Designing a nanobody against platelet-activating factor acetylhydrolase IB subunit alpha1

This site on platelet-activating factor acetylhydrolase IB subunit alpha1 mixes charged, polar and greasy side chains across helices and loops. A binder has to cover the nonpolar surface while replacing the hydrogen bonds that buried polar groups would otherwise make with water. All structures and outcomes here are computed, and none is measured.

Target sequence: MSGEGENPASKPTPVQDVQGDGRWMSLHHRFVADSKDKEPEVVFIGDSLVQLMHQCEIWRELFSPLHALNFGIGGDSTQHVLWRLENGELEHIRPKIVVVWVGTNNHSHTAEQVTGGIKAIVQLVNKLQPQARVVVLVRALEEWQRKRGSGCGGTCL

Starting nanobody: QVQLVESGGGLVQAGDSLRLSCAASGRDSDRYHMAWFRQAPGKEREFVAAIYSFSESTYYADSVRGRFTISKDNAKNTVNLRMNSLKSEDTAIYYCAAIRPGHYRYYGEPEYVDYWGQGTQVTVSS

Backbone model:
């Protein structure tokens, strides 16, 4: 029986468009479109923690010179990142490094389920981009960053 | 250009099983998400099942969940729909569909399908 026993954190799922405004899907398609004719050495994908890195001095100093792309969408969980990877966010590029930072928003999932979701993301990136090294940012770093407050000092790397 | 050829339709009795197959060919045909849709007389095409090209995650309409199983045979580049416990309500023309990853897509919307097969008739008698 298909679907029985599946981990929801590891099943590619788009965000439910409850408000009918299409914002999540539009942002996904903008990332796909923006990546065409680009040659980034590193790509970041994840939730608001990734999204906010664009605002940090460290982004300008370390990642802009690598032509890095930022595919952070606030609120995303592991299954939403899986959906975006399955549906073209890496299709037009061949990065050397893919950085994954997600899992904080999987509020209804167990730690085992979230770990399974992150493992599925790594496996999918390895399949889609076999030349790339995958770097996963861990939960402990995320918690440390949040506890230091809101400004750049609390969420910047 | 992707070409899709369905097979396996026919007339069966309620409660029977049937297996549909869809052979895909053409440039990059193995990179498409694959789906089955169906169309009963006087109704619009409706989503039945899908399988994603890379993860091979499967998705089902509520009306068929637990009765139908979608699968891929990557060696033959075919997608199959095993239909168990068929009901008269399952009577329809069944269409194989291919959807390119990266296209704008809401699940179950036929307007986002890139390629259709010709369809195969399934008739379930009581």
């Amino acid at each position: 029986m298909s679907g029985e026993g599946e981990n929801p954190a590891s099943k590619p799922t788009p965000v439910q468009d409850v408000q009918g405004d299409g914002r999540w899907m539009s942002l996904h398609h903008r990332f796909v479109a923006d990546s065409k004719d680009k040659e980034p050495e590193v790509v970041f994908i994840g939730d608001s923690l990734v999204q906010l890195m664009h605002q940090c001095e460290i982004w300008r100093e370390l990642f802009s010179p690598l032509h890095a792309l930022n595919f952070g969408i606030g609120g995303d969980s592991t299954q939403h990142v899986l959906w975006r990877l399955e549906n073209g966010e890496l299709e037009h590029i061949r990065p050397k490094i893919v950085v994954v930072w997600v899992g904080t928003n999987n509020h209804s999932h167990t730690a085992e389920q979230v770990t399974g979701g992150i493992k599925a993301i790594v496996q999918l990136v390895n399949k889609l981009q076999p030349q790339a090294r995958v770097v996963v940012l861990v939960r402990a770093l995320e918690e440390w960053q949040r506890k230091r407050g809101s400004g750049c000092g609390g969420t910047c790397l | 250009q992707v070409q899709l050829v369905e097979s396996g339709g026919g007339l069966v009795q309620a409660g029977d099983s049937l297996r549909l197959s869809c052979a895909a060919s053409g440039r990059d045909s193995d990179r498409y998400h694959m789906a089955w849709f169906r169309q009963a007389p006087g109704k619009e095409r409706e989503f039945v099942a899908a399988i994603y090209s890379f993860s091979e995650s499967t998705y089902y309409a509520d009306s068929v969940r637990g009765r139908f199983t979608i699968s891929k045979d990557n060696a033959k580049n075919t997608v199959n729909l095993r239909m168990n416990s068929l009901k008269s309500e399952d009577t329809a023309i069944y269409y194989c569909a291919a959807i390119r990853p990266g296209h704008y897509r809401y699940y179950g919307e036929p307007e986002y399908v890139d390629y259709w097969g010709q369809g195969t008739q399934v008739t379930v008698s009581s």

Numbering is sequential along each chain, without an antibody scheme. Each step is compared with the baseline, the best design so far, and its mutations are carried forward only where stated. Mutated residues are always the binder's, and their contact partners are the target's.

1. Q: In CDR2, Ser55 hydrogen-bonds to Glu86 through side chain and backbone, while Tyr59 lies against Lys11 and bonds to the Pro12 backbone. What do S55A and Y59N do? A: Predicted binding is greatly reduced. No reliable pose emerges. The lost hydroxyls and ring may all matter, but their effects cannot be separated here.

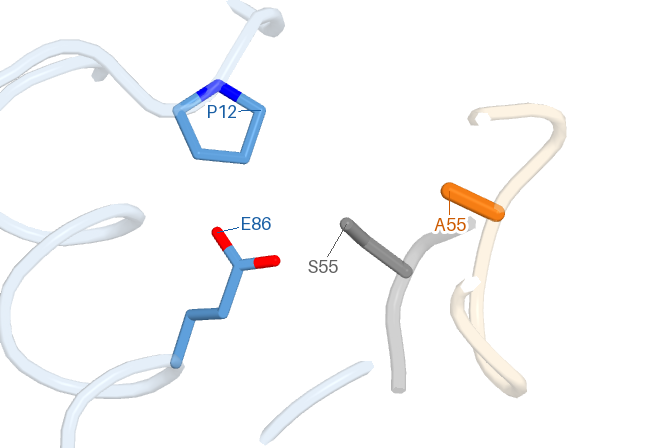
S55A near target Pro12 and Glu86, with the old side chain gray, the new one orange and target residues blue. Throughout, dashed lines are the polar contacts of just the one model drawn; the text counts only contacts that most of the models share.

2. Q: Tyr59 touches Lys11 and Pro12, and Gly102 in CDR3 bonds backbone to backbone with Asn87. What follows from Y59S with G102Q? A: The pair sharply reduces predicted binding. Ser59 has no lasting contact, and binder Tyr52 stops packing against Trp83. Gln102 hydrogen-bonds to His29, Glu91 and His92, apparently without making up the loss.

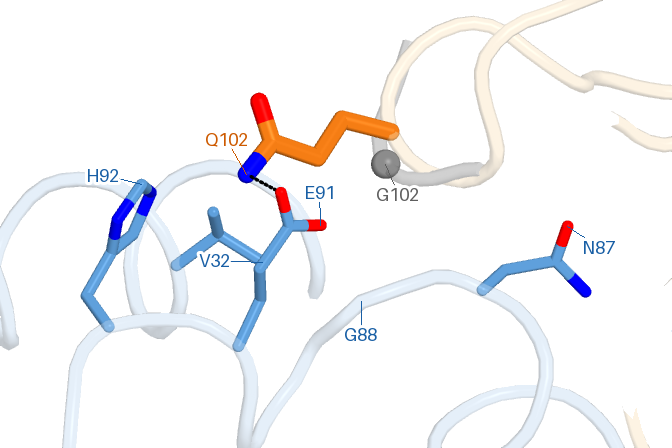
G102Q near target Asn87, Glu91 and His92.

3. Q: Tyr52 in CDR2 rests against Pro12, Trp83 and Glu86 and hydrogen-bonds to Trp83, while the Thr58 backbone bonds to Lys11. How do Y52F and T58E fare? A: Predicted binding is improved, and both enter the baseline. Phe52 keeps the packing and Glu58 the backbone bond, though binder Gly102 loses its bond to Asn87. The hydroxyl seems dispensable, and an acid may suit the nearby lysine, but neither mutation can be credited alone.

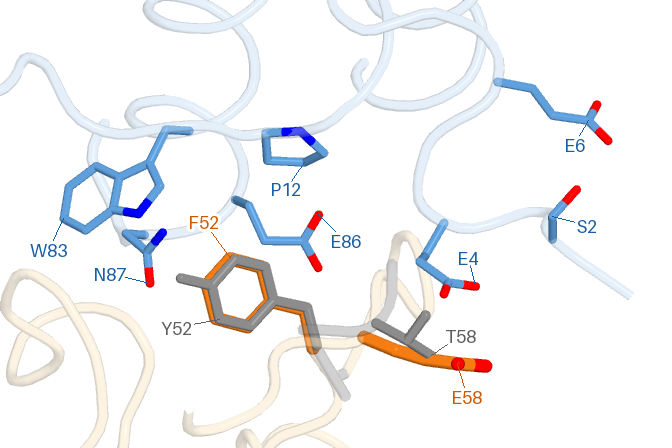
Y52F and T58E with target residues including Pro12, Trp83 and Glu86.

4. Q: Phe52 now sits against Pro12, Trp83 and Glu86. What is the effect of F52I? A: Predicted binding is much reduced, with no dependable pose. Isoleucine is also hydrophobic, so the ring's flat shape and reach probably matter.

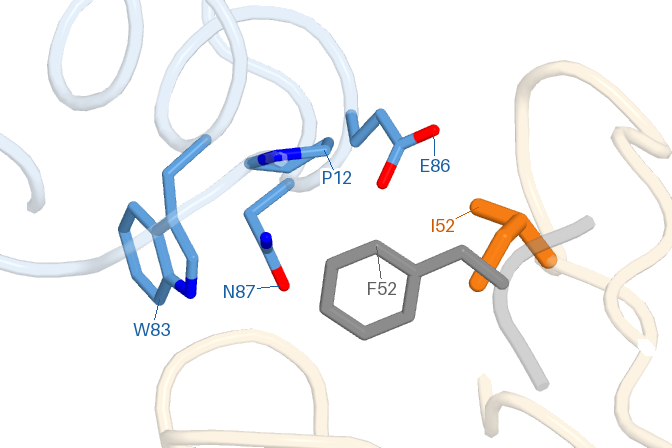
F52I beside target Pro12, Trp83, Glu86 and Asn87.

5. Q: Ser57 in CDR2 touches Pro12, and Pro101 in CDR3 touches Asn87. What happens with S57W and P101S? A: There is a large reduction in predicted binding. Trp57 spreads over Gly5, Ser10, Lys11 and Pro12, but Ser101 only grazes the target and binder Glu58 loses its bond to Lys11. The bulky indole may disturb the fit against this target loop.

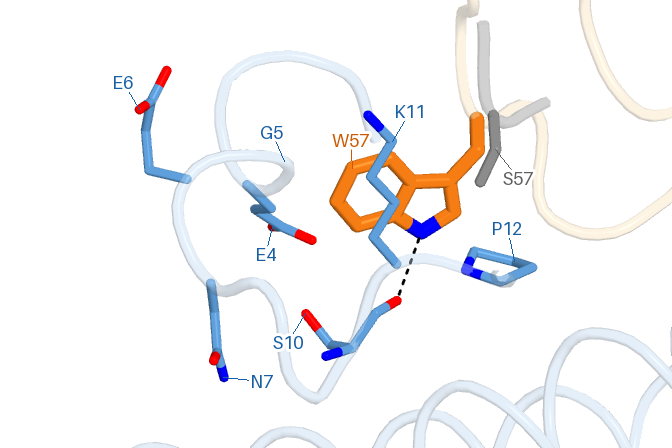
S57W near target Gly5, Ser10, Lys11 and Pro12.

6. Q: With Ser57 still against Pro12 and Pro101 against Asn87, what do S57Y and P101Q do? A: Predicted binding is again strongly reduced. Tyr57 contacts Gly3, Lys11 and Pro12, while Gln101 stays on Asn87 and bonds to Glu91. Binder Glu58 again loses its bond, which points to bulk at position 57 without isolating it.

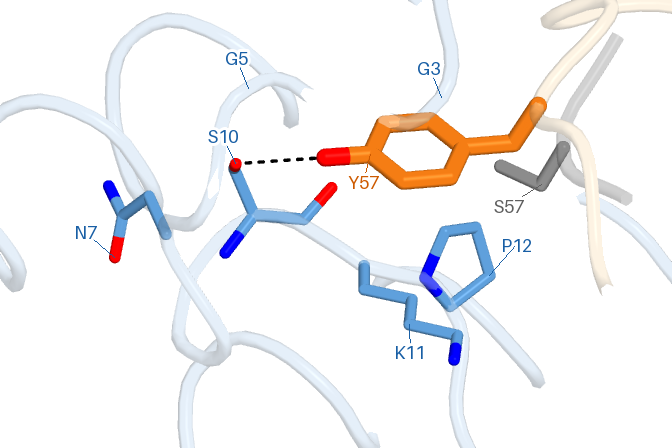
S57Y near target Gly3, Lys11 and Pro12.

7. Q: Ser55 holds Glu86 through both hydroxyl and backbone. What does S55A do alone? A: It greatly reduces predicted binding. Ala55 retains only the backbone bond, which suggests that the target carboxylate depends on the hydroxyl as a partner.

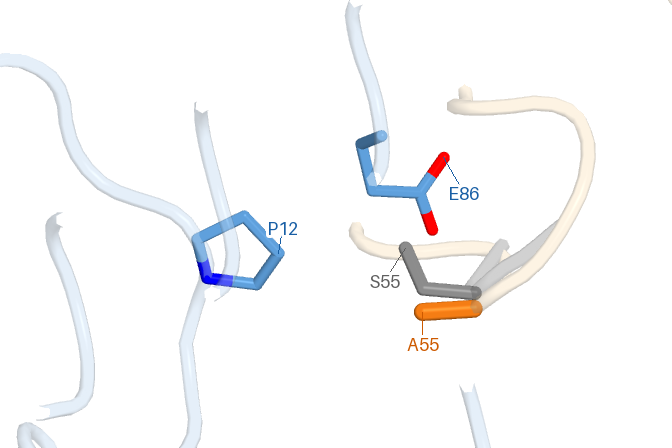
S55A beside target Pro12 and Glu86.

8. Q: Phe54 in CDR2 lies against Glu86 and Leu128, and its backbone bonds to Glu86 and Lys127. How does F54P fare? A: Predicted binding is reduced. Pro54 touches Glu86, Leu124, Lys127 and Leu128 but makes neither bond. Proline's missing amide hydrogen and constrained backbone are likely causes.

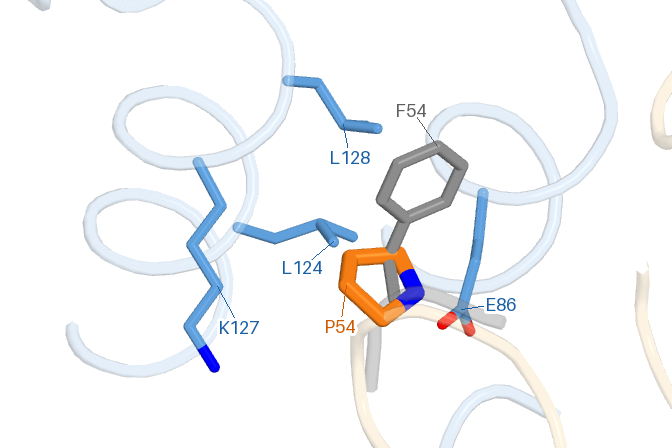
F54P near target Glu86, Leu124, Lys127 and Leu128.

9. Q: Phe52 contacts Pro12, Trp83 and Glu86, while Tyr104 in CDR3 only brushes His29, Trp83 and Asn87. What comes of F52L with Y104F? A: Together they reduce predicted binding. Phe104 settles against Trp83 and Asn87, but Leu52 keeps only Pro12 and Glu86. Leucine probably cannot replace the ring beside the tryptophan.

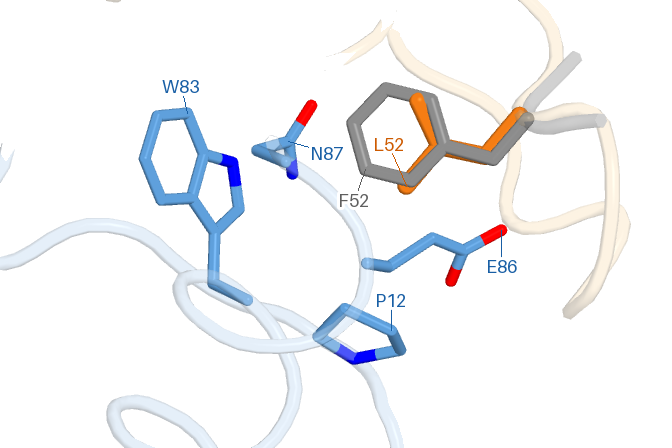
F52L beside target Pro12, Trp83, Glu86 and Asn87.

10. Q: Phe54 combines backbone bonds with packing against Glu86 and Leu128. What does F54G do? A: Predicted binding is reduced. Gly54 keeps the bonds to Glu86 and Lys127 but loses the packing. Taken with proline, this suggests that the position needs both an amide hydrogen and a nonpolar side chain.

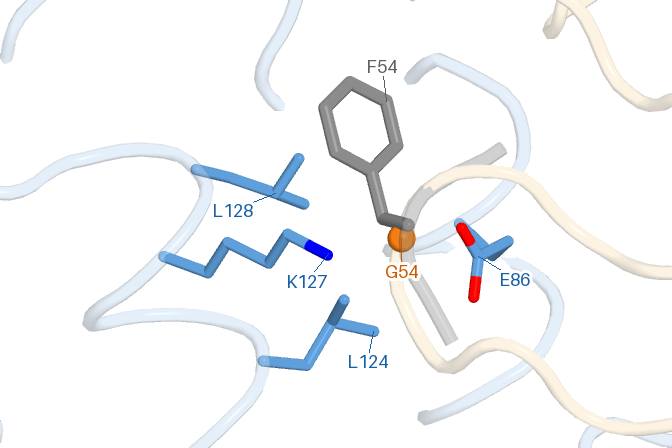
F54G near target Glu86, Leu124, Lys127 and Leu128.

11. Q: Pro101 rests on Asn87. What is the effect of P101F? A: This mutation improves predicted binding and joins the baseline. In a shifted pose, Phe101 covers Asn87, Gly88 and Glu91, and binder Arg31 gains a salt bridge to Glu91. Binder His103 takes over from Tyr106 against target Met25. The broader side chain and the repositioning may both help.

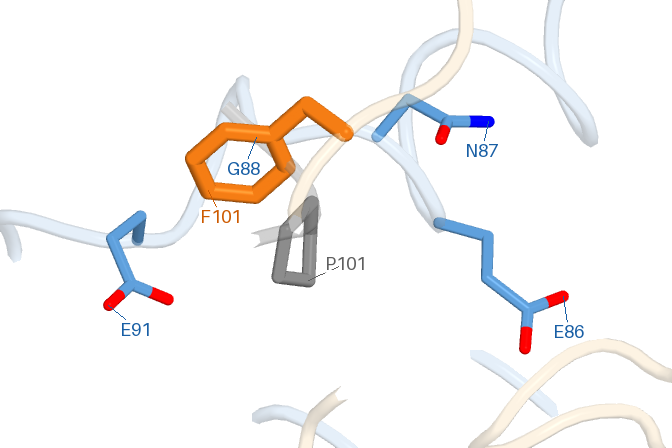
P101F beside target Glu86, Asn87, Gly88 and Glu91.

12. Q: Tyr59 engages Lys11 and Pro12, while Tyr104 now lies against Asp17, Gly22, Trp24 and Met25, bonding to the backbone of the last two. What do Y59N and Y104R do? A: Predicted binding is sharply reduced. Asn59 only hydrogen-bonds to Lys11, and Arg104 scarcely reaches Met25 and His29. Lost ring packing at either position could be responsible.

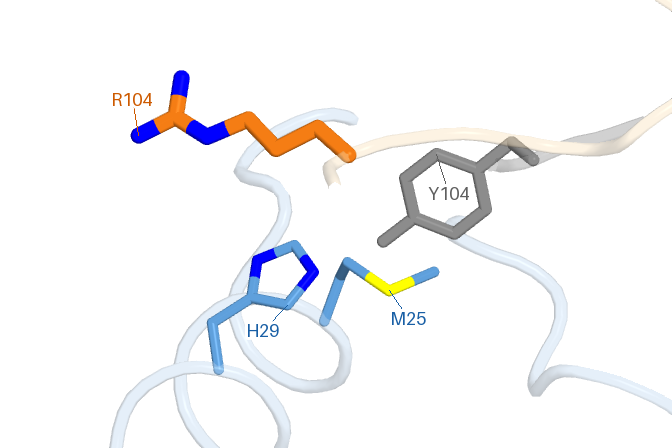
Y104R near target Met25 and His29, with the old binder overlaid on the new pose.

13. Q: In this baseline, the Gly102 backbone bonds to Asn87. What happens with G102H? A: The result is reduced predicted binding. His102 keeps the bond, but binder His103 leaves Met25 and binder Tyr104 leaves Asp17 and Gly22. Adding a side chain may reshape CDR3.

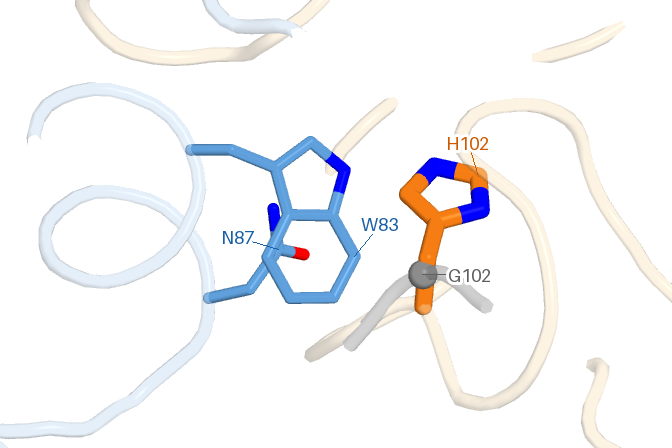
G102H beside target Trp83 and Asn87.

14. Q: Phe54 engages Glu86, Lys127 and Leu128, and Tyr104 engages Asp17, Gly22, Trp24 and Met25. How do F54I and Y104M fare? A: Predicted binding is improved, and both are carried forward. The pose shifts: Ile54 keeps the backbone bond to Glu86 and fits against Glu86, Leu124 and Lys127. Met104 lies on Trp83 and Asn87, its backbone bonded to His29. These aliphatic side chains may fit the helices better, though their separate contributions are unknown.

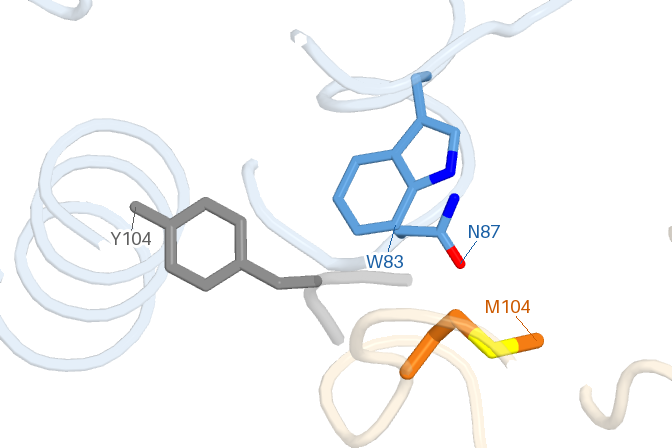
Y104M near target Trp83 and Asn87, with the old binder overlaid on the new pose.

15. Q: Phe52 now touches Asn87 as well as Pro12, Trp83 and Glu86. What does F52V do? A: It strongly reduces predicted binding and leaves no trustworthy pose. Valine is probably too short to span these residues and, like isoleucine, branches close to the backbone.

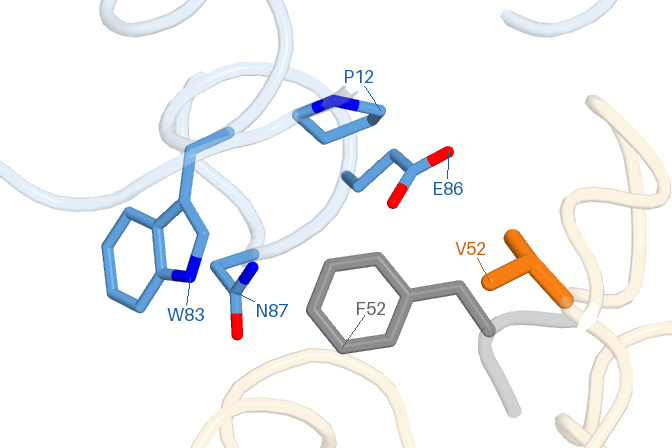
F52V beside target Pro12, Trp83, Glu86 and Asn87.

16. Q: Gly102 now only skims His29, Asn87 and Gly88. What does G102H do in this setting? A: Predicted binding is greatly reduced. His102 makes only faint contact with His29, while binder Met104 loses its bond to His29 and binder His33 its bond to Glu86. Glycine's small size or flexibility may let other residues seat properly.

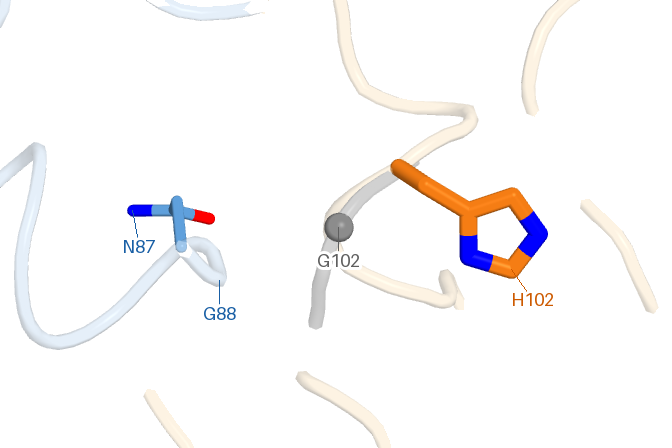
G102H beside target Asn87 and Gly88.

17. Q: Phe52 spans Pro12, Trp83, Glu86 and Asn87, and Ser57 touches Pro12. What follows from F52T with S57D? A: A large reduction in predicted binding follows. The nanobody takes a different pose, with Thr52 against His92 and Asp57 in a salt bridge with Lys36. Losing the ring plausibly undoes the original fit, although the new charge may contribute.

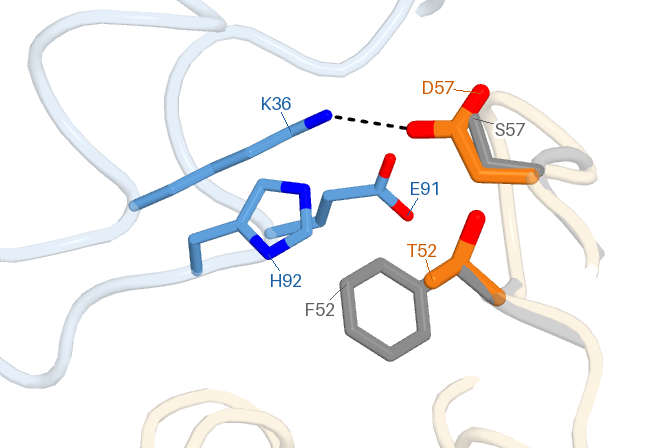
F52T and S57D near target Lys36, Glu91 and His92, with the old binder overlaid on the new pose.

18. Q: Ser55 still bonds to Glu86 through side chain and backbone. What is the effect of S55N? A: Predicted binding is much reduced. The pose shifts and Asn55 bonds to Ser10 instead, while binder Arg31 loses its salt bridge to Glu91. As alanine also fares poorly, the position seems to need a donor with serine's short reach.

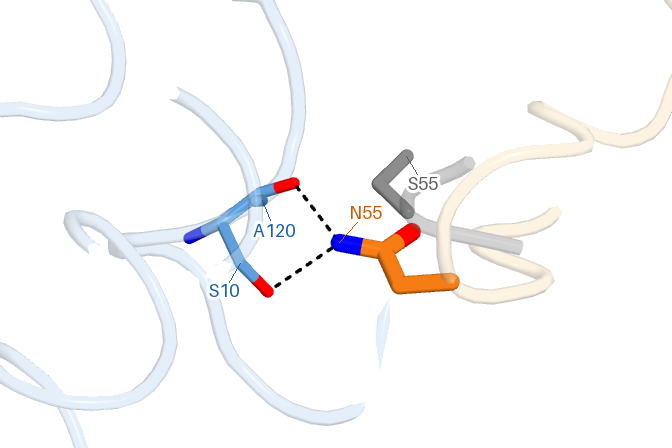
S55N near target Ser10 and Ala120, with the old binder overlaid on the new pose.

The best design overall comes from step 14 and carries Y52F, F54I, T58E, P101F and Y104M. Its predicted binding is greatly improved over the start, and its interface is modelled with confidence.

Final nanobody: QVQLVESGGGLVQAGDSLRLSCAASGRDSDRYHMAWFRQAPGKEREFVAAIFSISESEYYADSVRGRFTISKDNAKNTVNLRMNSLKSEDTAIYYCAAIRFGHMRYYGEPEYVDYWGQGTQVTVSS

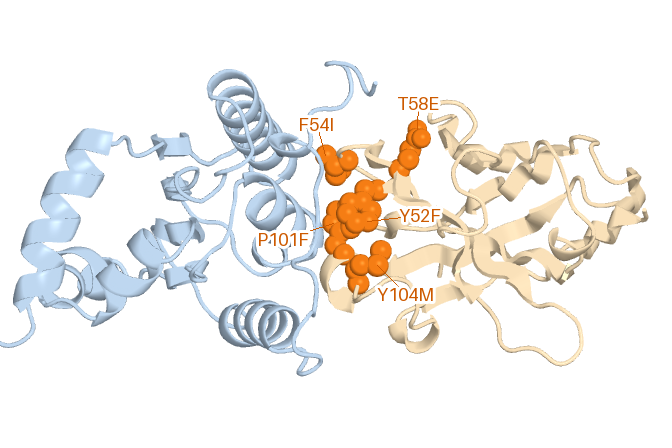
The whole final complex, with the target pale blue, the binder pale orange and side chains that differ from the start as orange spheres.

The predictions favor a binder whose CDR2 closely surrounds target Glu86. That means an aromatic ring at binder position 52, reaching Pro12 and Trp83, a nonpolar side chain with a free backbone amide at 54, and serine at 55. Along target Lys11 and Pro12, they favor small Ser57, the backbone bond from Glu58 and the ring of Tyr59, though this evidence comes from paired mutations.

In CDR3, they favor phenylalanine at 101 against target Glu91, glycine at 102 and, alongside Ile54, methionine at 104 against target Trp83 and Asn87. In CDR1, Arg31 pairs with target Glu91, and His33 bonds to target Glu86 and Asn87. The changes to avoid are removing the ring at 52 or 59, replacing Ser55, placing proline or glycine at 54, and adding bulk at 57 or 102, even when that bulk creates new contacts.